Student: The target is a SocA family protein from a Bacteroidales bacterium, possibly one domain of it: MKKEELEKLKAVLLYIIQHSKQDRRDVYSIVKTAYYAQQDHFVYRALPLFKDKIAALPFGPVPSAMYDILKMARVDASVSVYQQNQAMKDVALSIGFENERFYAKESADLDRLSVSDIESLNAAIEKVSCMNFDEIVADTHSQEWHRAYSSPGRHYMSDANIAREAGADESIVSYLQDSLDFLEALN

The starting binder is: MKEEDVKFLISKLKEKFGERLKNGKLDSIFLFEMSDYVQEIAKKNKIEFSDDYEEEEIIFAFVKEVSK

Modelled complex:
């Protein structure tokens, strides 16, 4: 992951932690909020909010790098499991963990978040605030989740399919796929 | 992961969390506790996870056993 992409992911993560209700700052609520925000942004802007691979875990979709960062933030940075990626470890050091809840040690860099980014983040935060664990699991065990979960290997969900099943028409899905291909080609 | 190690980890989850899960509701904090415990037990018994999918699948199998 490029440095700029990680800094954007950091801004997204800190924003979610800072703006979520206290009882929604556990690991599950944070990763599902990020998932819903990404899905919303795919549908309404035909662009990703942040760069991460969405894994179909047994309890629903999870942004993989974000989940790893949150697990690093809970464990002392000197633990060998987290020593292989200093950039992700640095992001984790901006996050604290107390009483089974995460908190932000610094403010989200709002210069990295567009108006449309914040709109998707706020919509997702509100959505998760109105749902319990069982409702989120049921809602996110979607058709694309089932396809990915049943696939051999890493169980990664398709961004295009995530958008499609959320109500994006084929013109939006096509635009999103072109945008993802263009962004990949610039690298 | 060997089938015997999967069964062992599930048995440890049942021993530690079985009554709590049977008498309560699963939530995200409970999942986090299960993840911590199963990783601790695996480490003590020199059982390695290939990735987070493998670990969470064991927890999911445990939850399904207790639920039905």

Tutor: All structures and binding changes here are computer predictions, with nothing measured in a lab.

Student: The first step makes L26V and D27T in a binder loop, with D51S in another. The starting design, our template, has no reliable pose, so their original contacts are unknown. Is it now predicted to bind more or less avidly?

Tutor: Apparently neither; predicted binding looks unchanged. The pose is still unresolved, and the template stays.

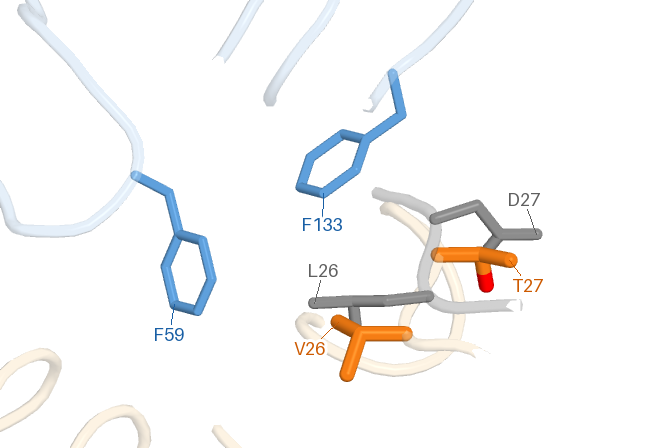
Binder replacements L26V and D27T with target F59 and F133; in the close-ups, old side chains are gray, new ones orange and target residues blue. In every panel, a dashed line is a polar contact in that particular model; the text counts only contacts that most of the models share.

Student: Does K25S, at a binder loop position with no known partner, push predicted affinity up or down?

Tutor: Neither direction, the prediction suggests. The serine makes no consistent contact with the target, and we keep the lysine.

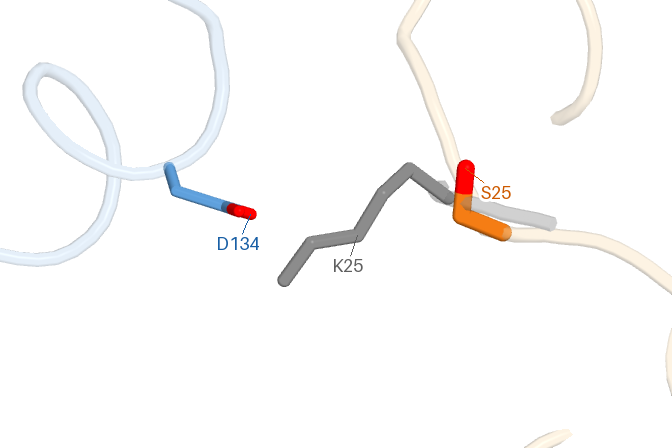
Binder K25S with target D134.

Student: Take S28Y and F32Y in binder helix 2, with V63I in helix 3, all without established contacts. Is this variant predicted to bind less well than the template?

Tutor: No, comparable binding is predicted. These larger side chains leave the placement uncertain and aren't carried forward.

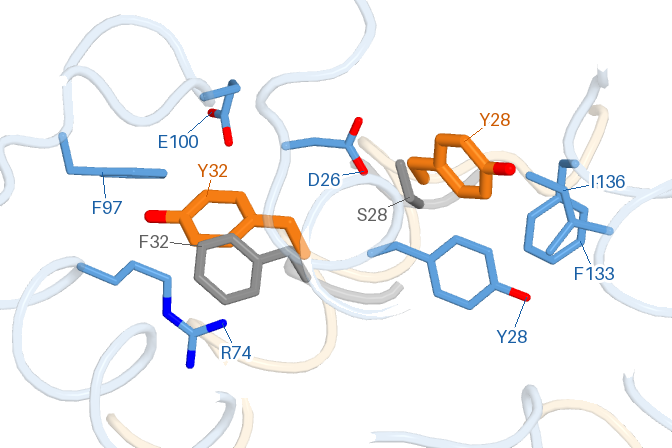
Binder F32Y and S28Y with target residues including D26, Y28, R74 and F133.

Student: Does L26F, back in the binder's unplaced loop, render it less effective at binding in the prediction?

Tutor: No, it's predicted to be about equally effective. The new ring rests against target F59 and F133, a reasonable aromatic match, but brings no clear gain. Leucine stays.

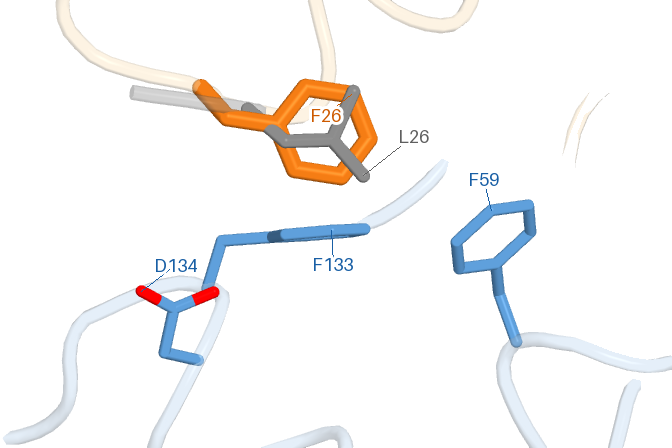
Binder L26F with target F59, F133 and D134.

Student: Next come binder E19S in helix 1, L26P in the loop and F60H in helix 3, again with no known contacts. Is modelled binding more or less avid?

Tutor: Predicted binding looks much the same. No dependable pose emerges, and none is kept.

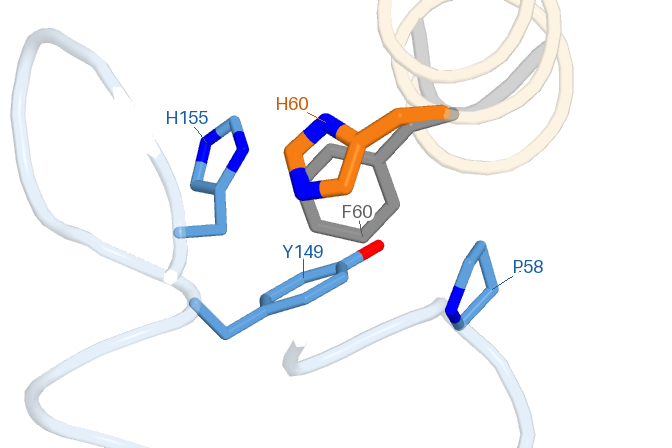
Binder F60H with target P58, Y149 and H155, the old binder laid onto the new pose.

Student: D52V removes a charge from binder helix 3, its partners unknown. Does predicted affinity go up or down?

Tutor: Neither, as computed. The binder's position remains in doubt, so the template keeps its aspartate.

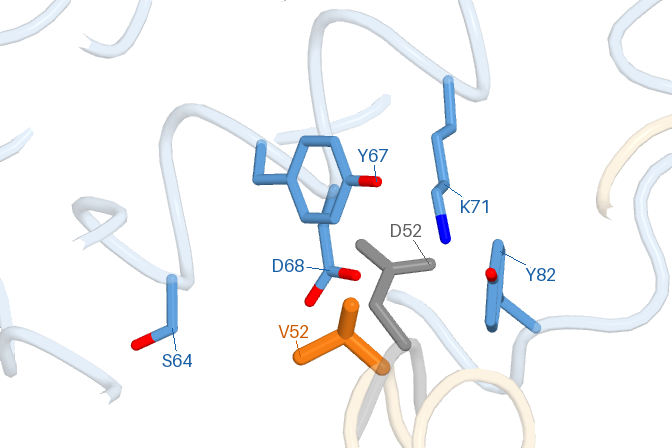
Binder D52V with target residues including Y67, D68 and K71, the old binder laid onto the new pose.

Student: Would one expect D36P, replacing an aspartate with no assigned contact in binder helix 2, to bind less well?

Tutor: No, similar binding is expected, and it isn't adopted. Proline often disrupts helices, but a template without a settled pose may have little to lose.

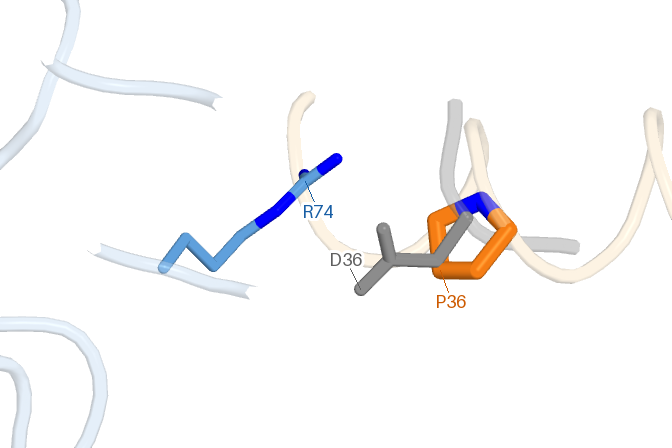
Binder D36P with target R74.

Student: Does I59W, at a position in binder helix 3 with no known neighbors on the target, make modelled binding less effective?

Tutor: Yes, less effective by prediction, so we drop it. Tryptophan may be too bulky, though there's no trustworthy pose to show that.

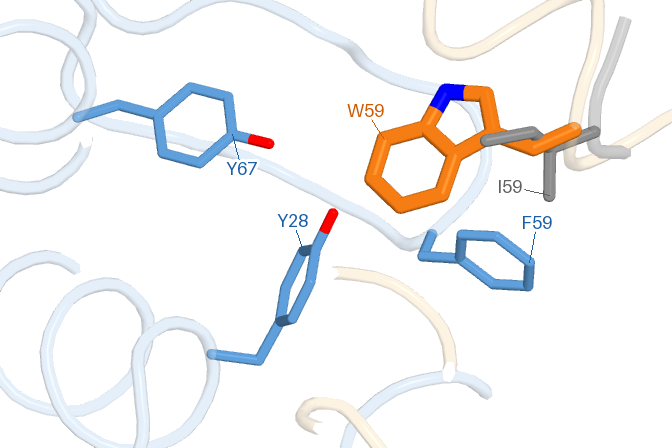
Binder I59W with target Y28, F59 and Y67.

Student: After Y53N, which removes an unplaced ring from binder helix 3, is predicted binding more or less avid?

Tutor: Apparently neither, in the model. The arrangement is still unclear, and the template is unchanged.

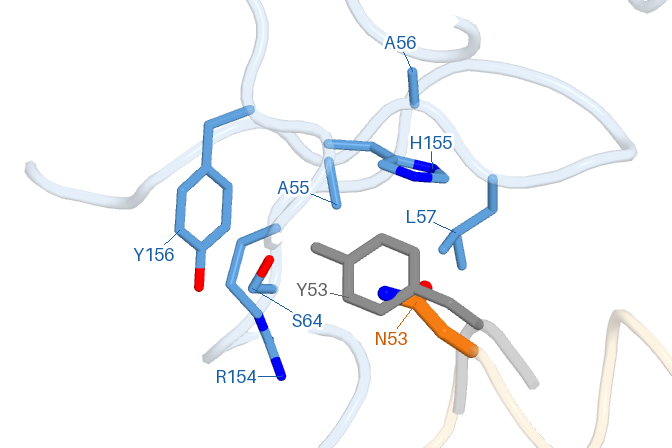
Binder Y53N with target residues including A56, L57 and H155.

Student: I'd welcome your opinion on I59V, shortening that same binder isoleucine, whose contacts remain unknown. Up or down?

Tutor: Up, with a large predicted gain, and this becomes the template. A credible pose appears, with binder V59 against target F59. Valine is just one carbon smaller than isoleucine. Since tryptophan did worse, I infer that this spot has room for only a compact hydrophobic group.

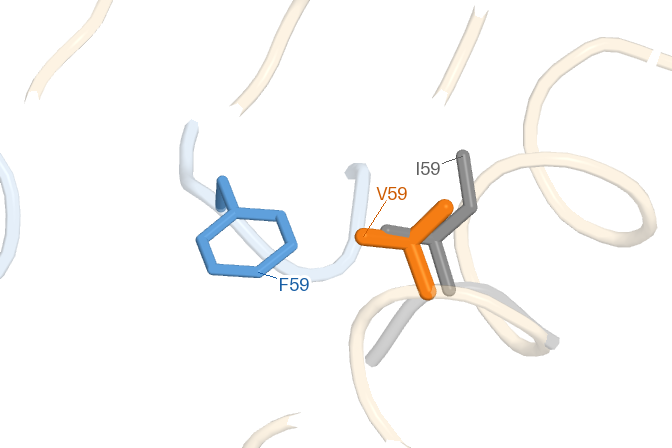
Binder I59V with target F59.

Student: Now the binder gets D27F, D36W and F60M. Its D27 grazes target F133, D36 forms a salt bridge with target R74, and F60 sits against target P58, F59 and Y149. Is this variant expected to bind less well?

Tutor: Yes, much weaker binding is predicted, and the template stays. The pose becomes unreliable again. Losing the charge pair or the ring could each matter, but we can't single out any of the three replacements.

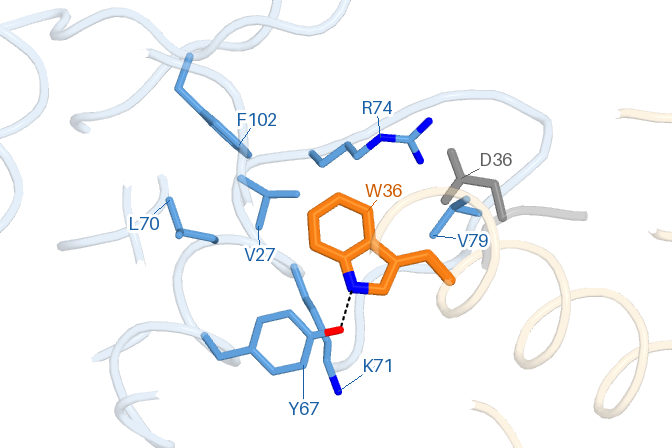
Binder D36W with target residues including Y67, K71 and R74.

Student: Binder F32, in helix 2, leans on target V27. Is F32E predicted to render the binder less effective?

Tutor: No, far more effective in the prediction, making it the new template. The glutamate still touches V27 and lies near target E100, a like charge, so these contacts don't explain the gain. Perhaps an acid suits the neighborhood of positively charged target R74 better than a ring does.

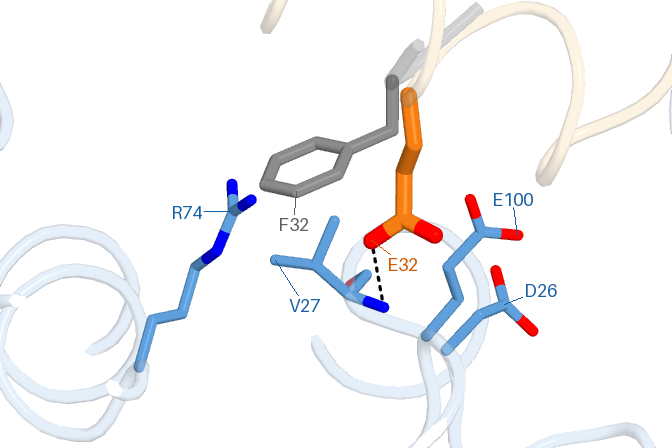
Binder F32E with target D26, V27, R74 and E100.

Student: Consider S28G, I29V and Y53F together. Binder S28 hydrogen-bonds to target D26 and touches target Y28. Binder I29 meets target E100 and R101, while binder Y53 lies against target P58, Y149 and H155. Is computed binding more or less avid?

Tutor: More avid, the prediction says, and all three enter the template. G28 only brushes target D26, Y28 and F133, and V29 contacts target D26 and E100. F53 keeps the tyrosine's partners and adds target L57. Trimming side chains may allow a closer fit, but no single replacement can take the credit.

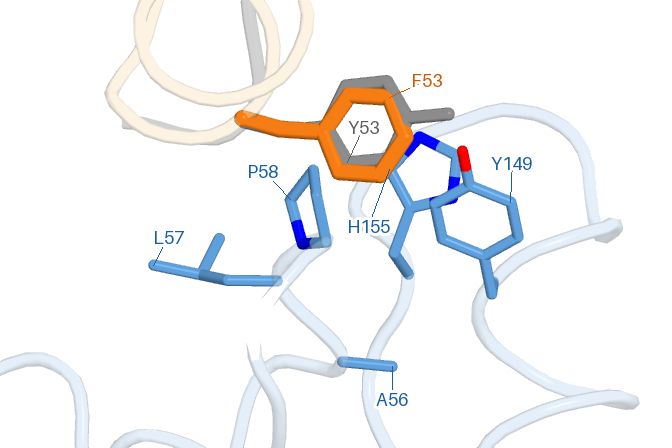
Binder Y53F with target A56, L57, P58, Y149 and H155.

Student: Binder V29 touches target D26 and E100, binder D36 pairs with target R74, and binder loop residue S50 skims target Y82. Do V29N, D36E and S50F push predicted affinity up or down?

Tutor: Down, the prediction says, so they're discarded. N29 hydrogen-bonds to target E100, E36 keeps the R74 salt bridge, and F50 finds no lasting partner. Elsewhere, binder E32 gains a hydrogen bond to target Y67 but loses a salt bridge it makes with R74 in the template. Binder E57 gains packing against target Y149, while binder F60 loses target H141. The longer E36 might displace E32 from the arginine, though the three effects can't be separated.

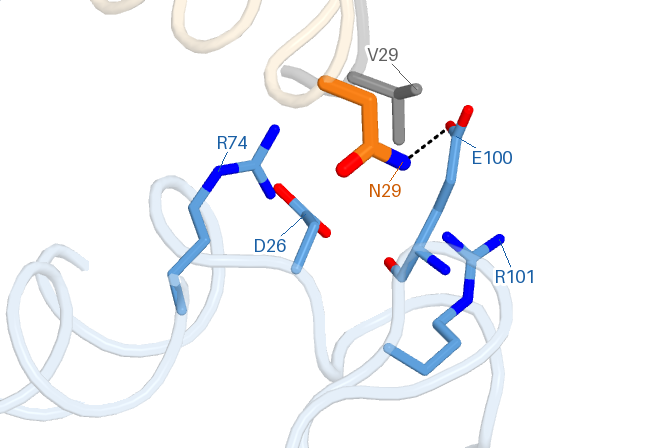
Binder V29N with target D26, R74, E100 and R101.

Student: Binder F60 nestles against target P58, F59 and H141. Would one expect F60Y to bind less well?

Tutor: No, comparable binding is expected. Tyrosine retains P58 and F59 but loses H141, suggesting that the shared ring supplies what matters. The template keeps phenylalanine.

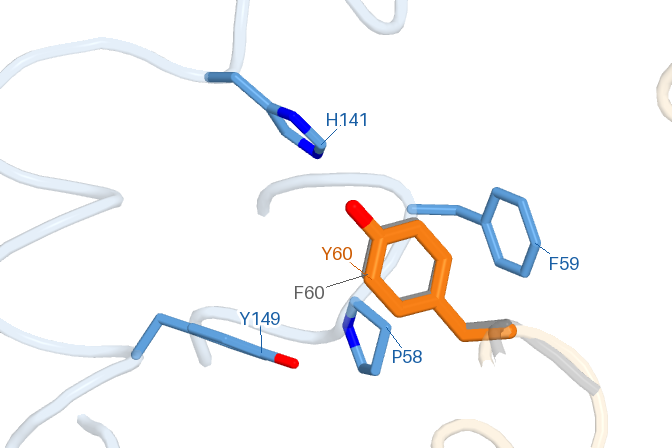
Binder F60Y with target P58, F59, H141 and Y149.

Student: E56, in binder helix 3, lies along target L57, P58 and F59 and hydrogen-bonds to the F59 backbone. Is E56H predicted to make the binder less effective?

Tutor: Yes, predicted binding is weaker, and glutamate stays. Histidine still touches L57 and P58, and it contacts and hydrogen-bonds to target Y67, but it gives up F59. Binder L26 also loses target F59 and binder D52 loses target L57, although binder E57 gains packing on target Y149. The backbone hydrogen bond probably holds the binder against this loop in a way the bond to Y67 cannot.

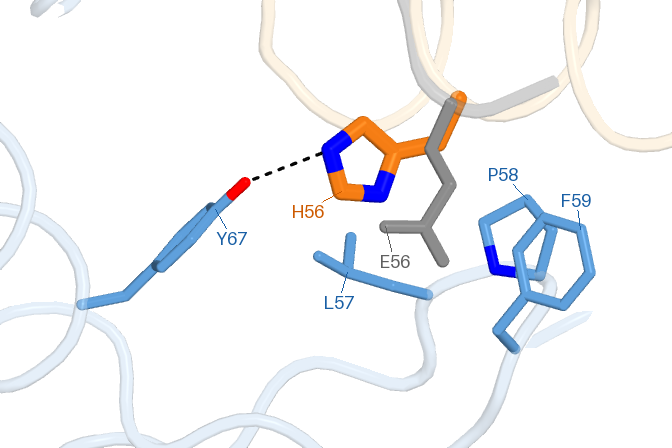
Binder E56H with target L57, P58, F59 and Y67.

Student: After S50K, where the binder's serine only skims target Y82, is predicted binding more or less avid?

Tutor: Apparently neither; computed binding looks unchanged. Lysine has no regular partner, and binder E57 settling against target Y149 brings no clear benefit. Position 50 seems peripheral, and serine stays.

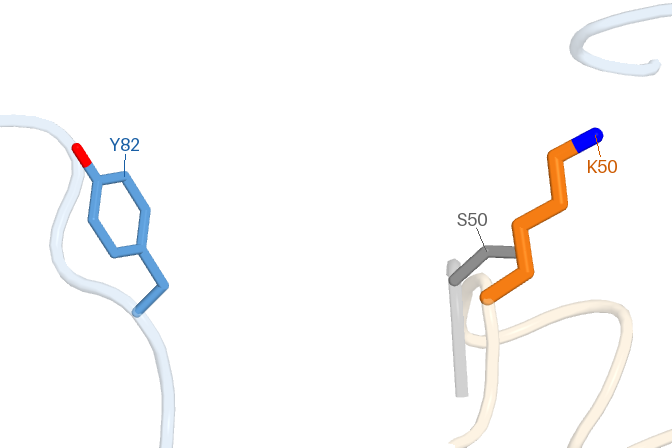
Binder S50K with target Y82.

Student: Which design is best overall?

Tutor: The template carrying S28G, I29V, F32E, Y53F and I59V. It has a confidently modelled interface and far better predicted binding than the start: MKEEDVKFLISKLKEKFGERLKNGKLDGVFLEEMSDYVQEIAKKNKIEFSDDFEEEEIVFAFVKEVSK

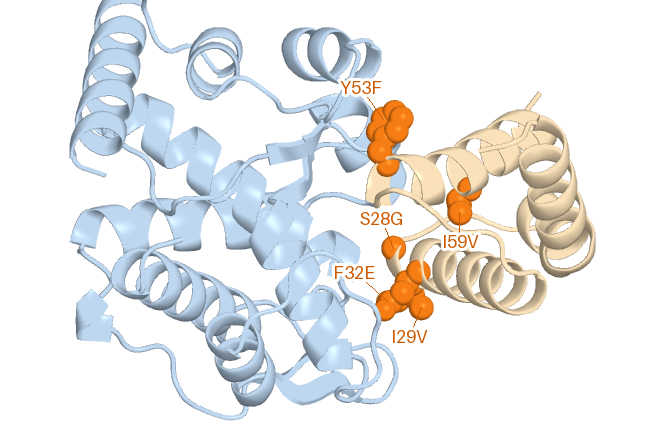
The whole final complex, with the target pale blue, the binder pale orange and side chains that differ from the start as orange spheres.

Student: So what does this target want from a binder?

Tutor: The predictions favor hydrophobic cover for the target's L57, P58 and F59 loop. Binder L26, L31, V59, F60 and V63 gather around target F59, with L26 and L31 also reaching target F133. Position 59 does best with compact valine, position 60 accepts either phenylalanine or tyrosine, and binder F53 spans target L57, P58, Y149 and H155.

Around that core, they favor acids. Binder E56 hydrogen-bonds to the target's F59 backbone, and binder E57 to target Y149. Binder E32 and D36 pair with target R74, and binder D52 with target K71, despite nearby target D68. Small residues at binder 28 and 29 are favored as part of a group, while lysine at 50 makes little difference.

The predictions argue against bulk at binder 59, histidine at 56 and a return to phenylalanine at 32. They also suggest caution with combined replacements that disturb the R74 salt bridges or remove the ring at binder 60.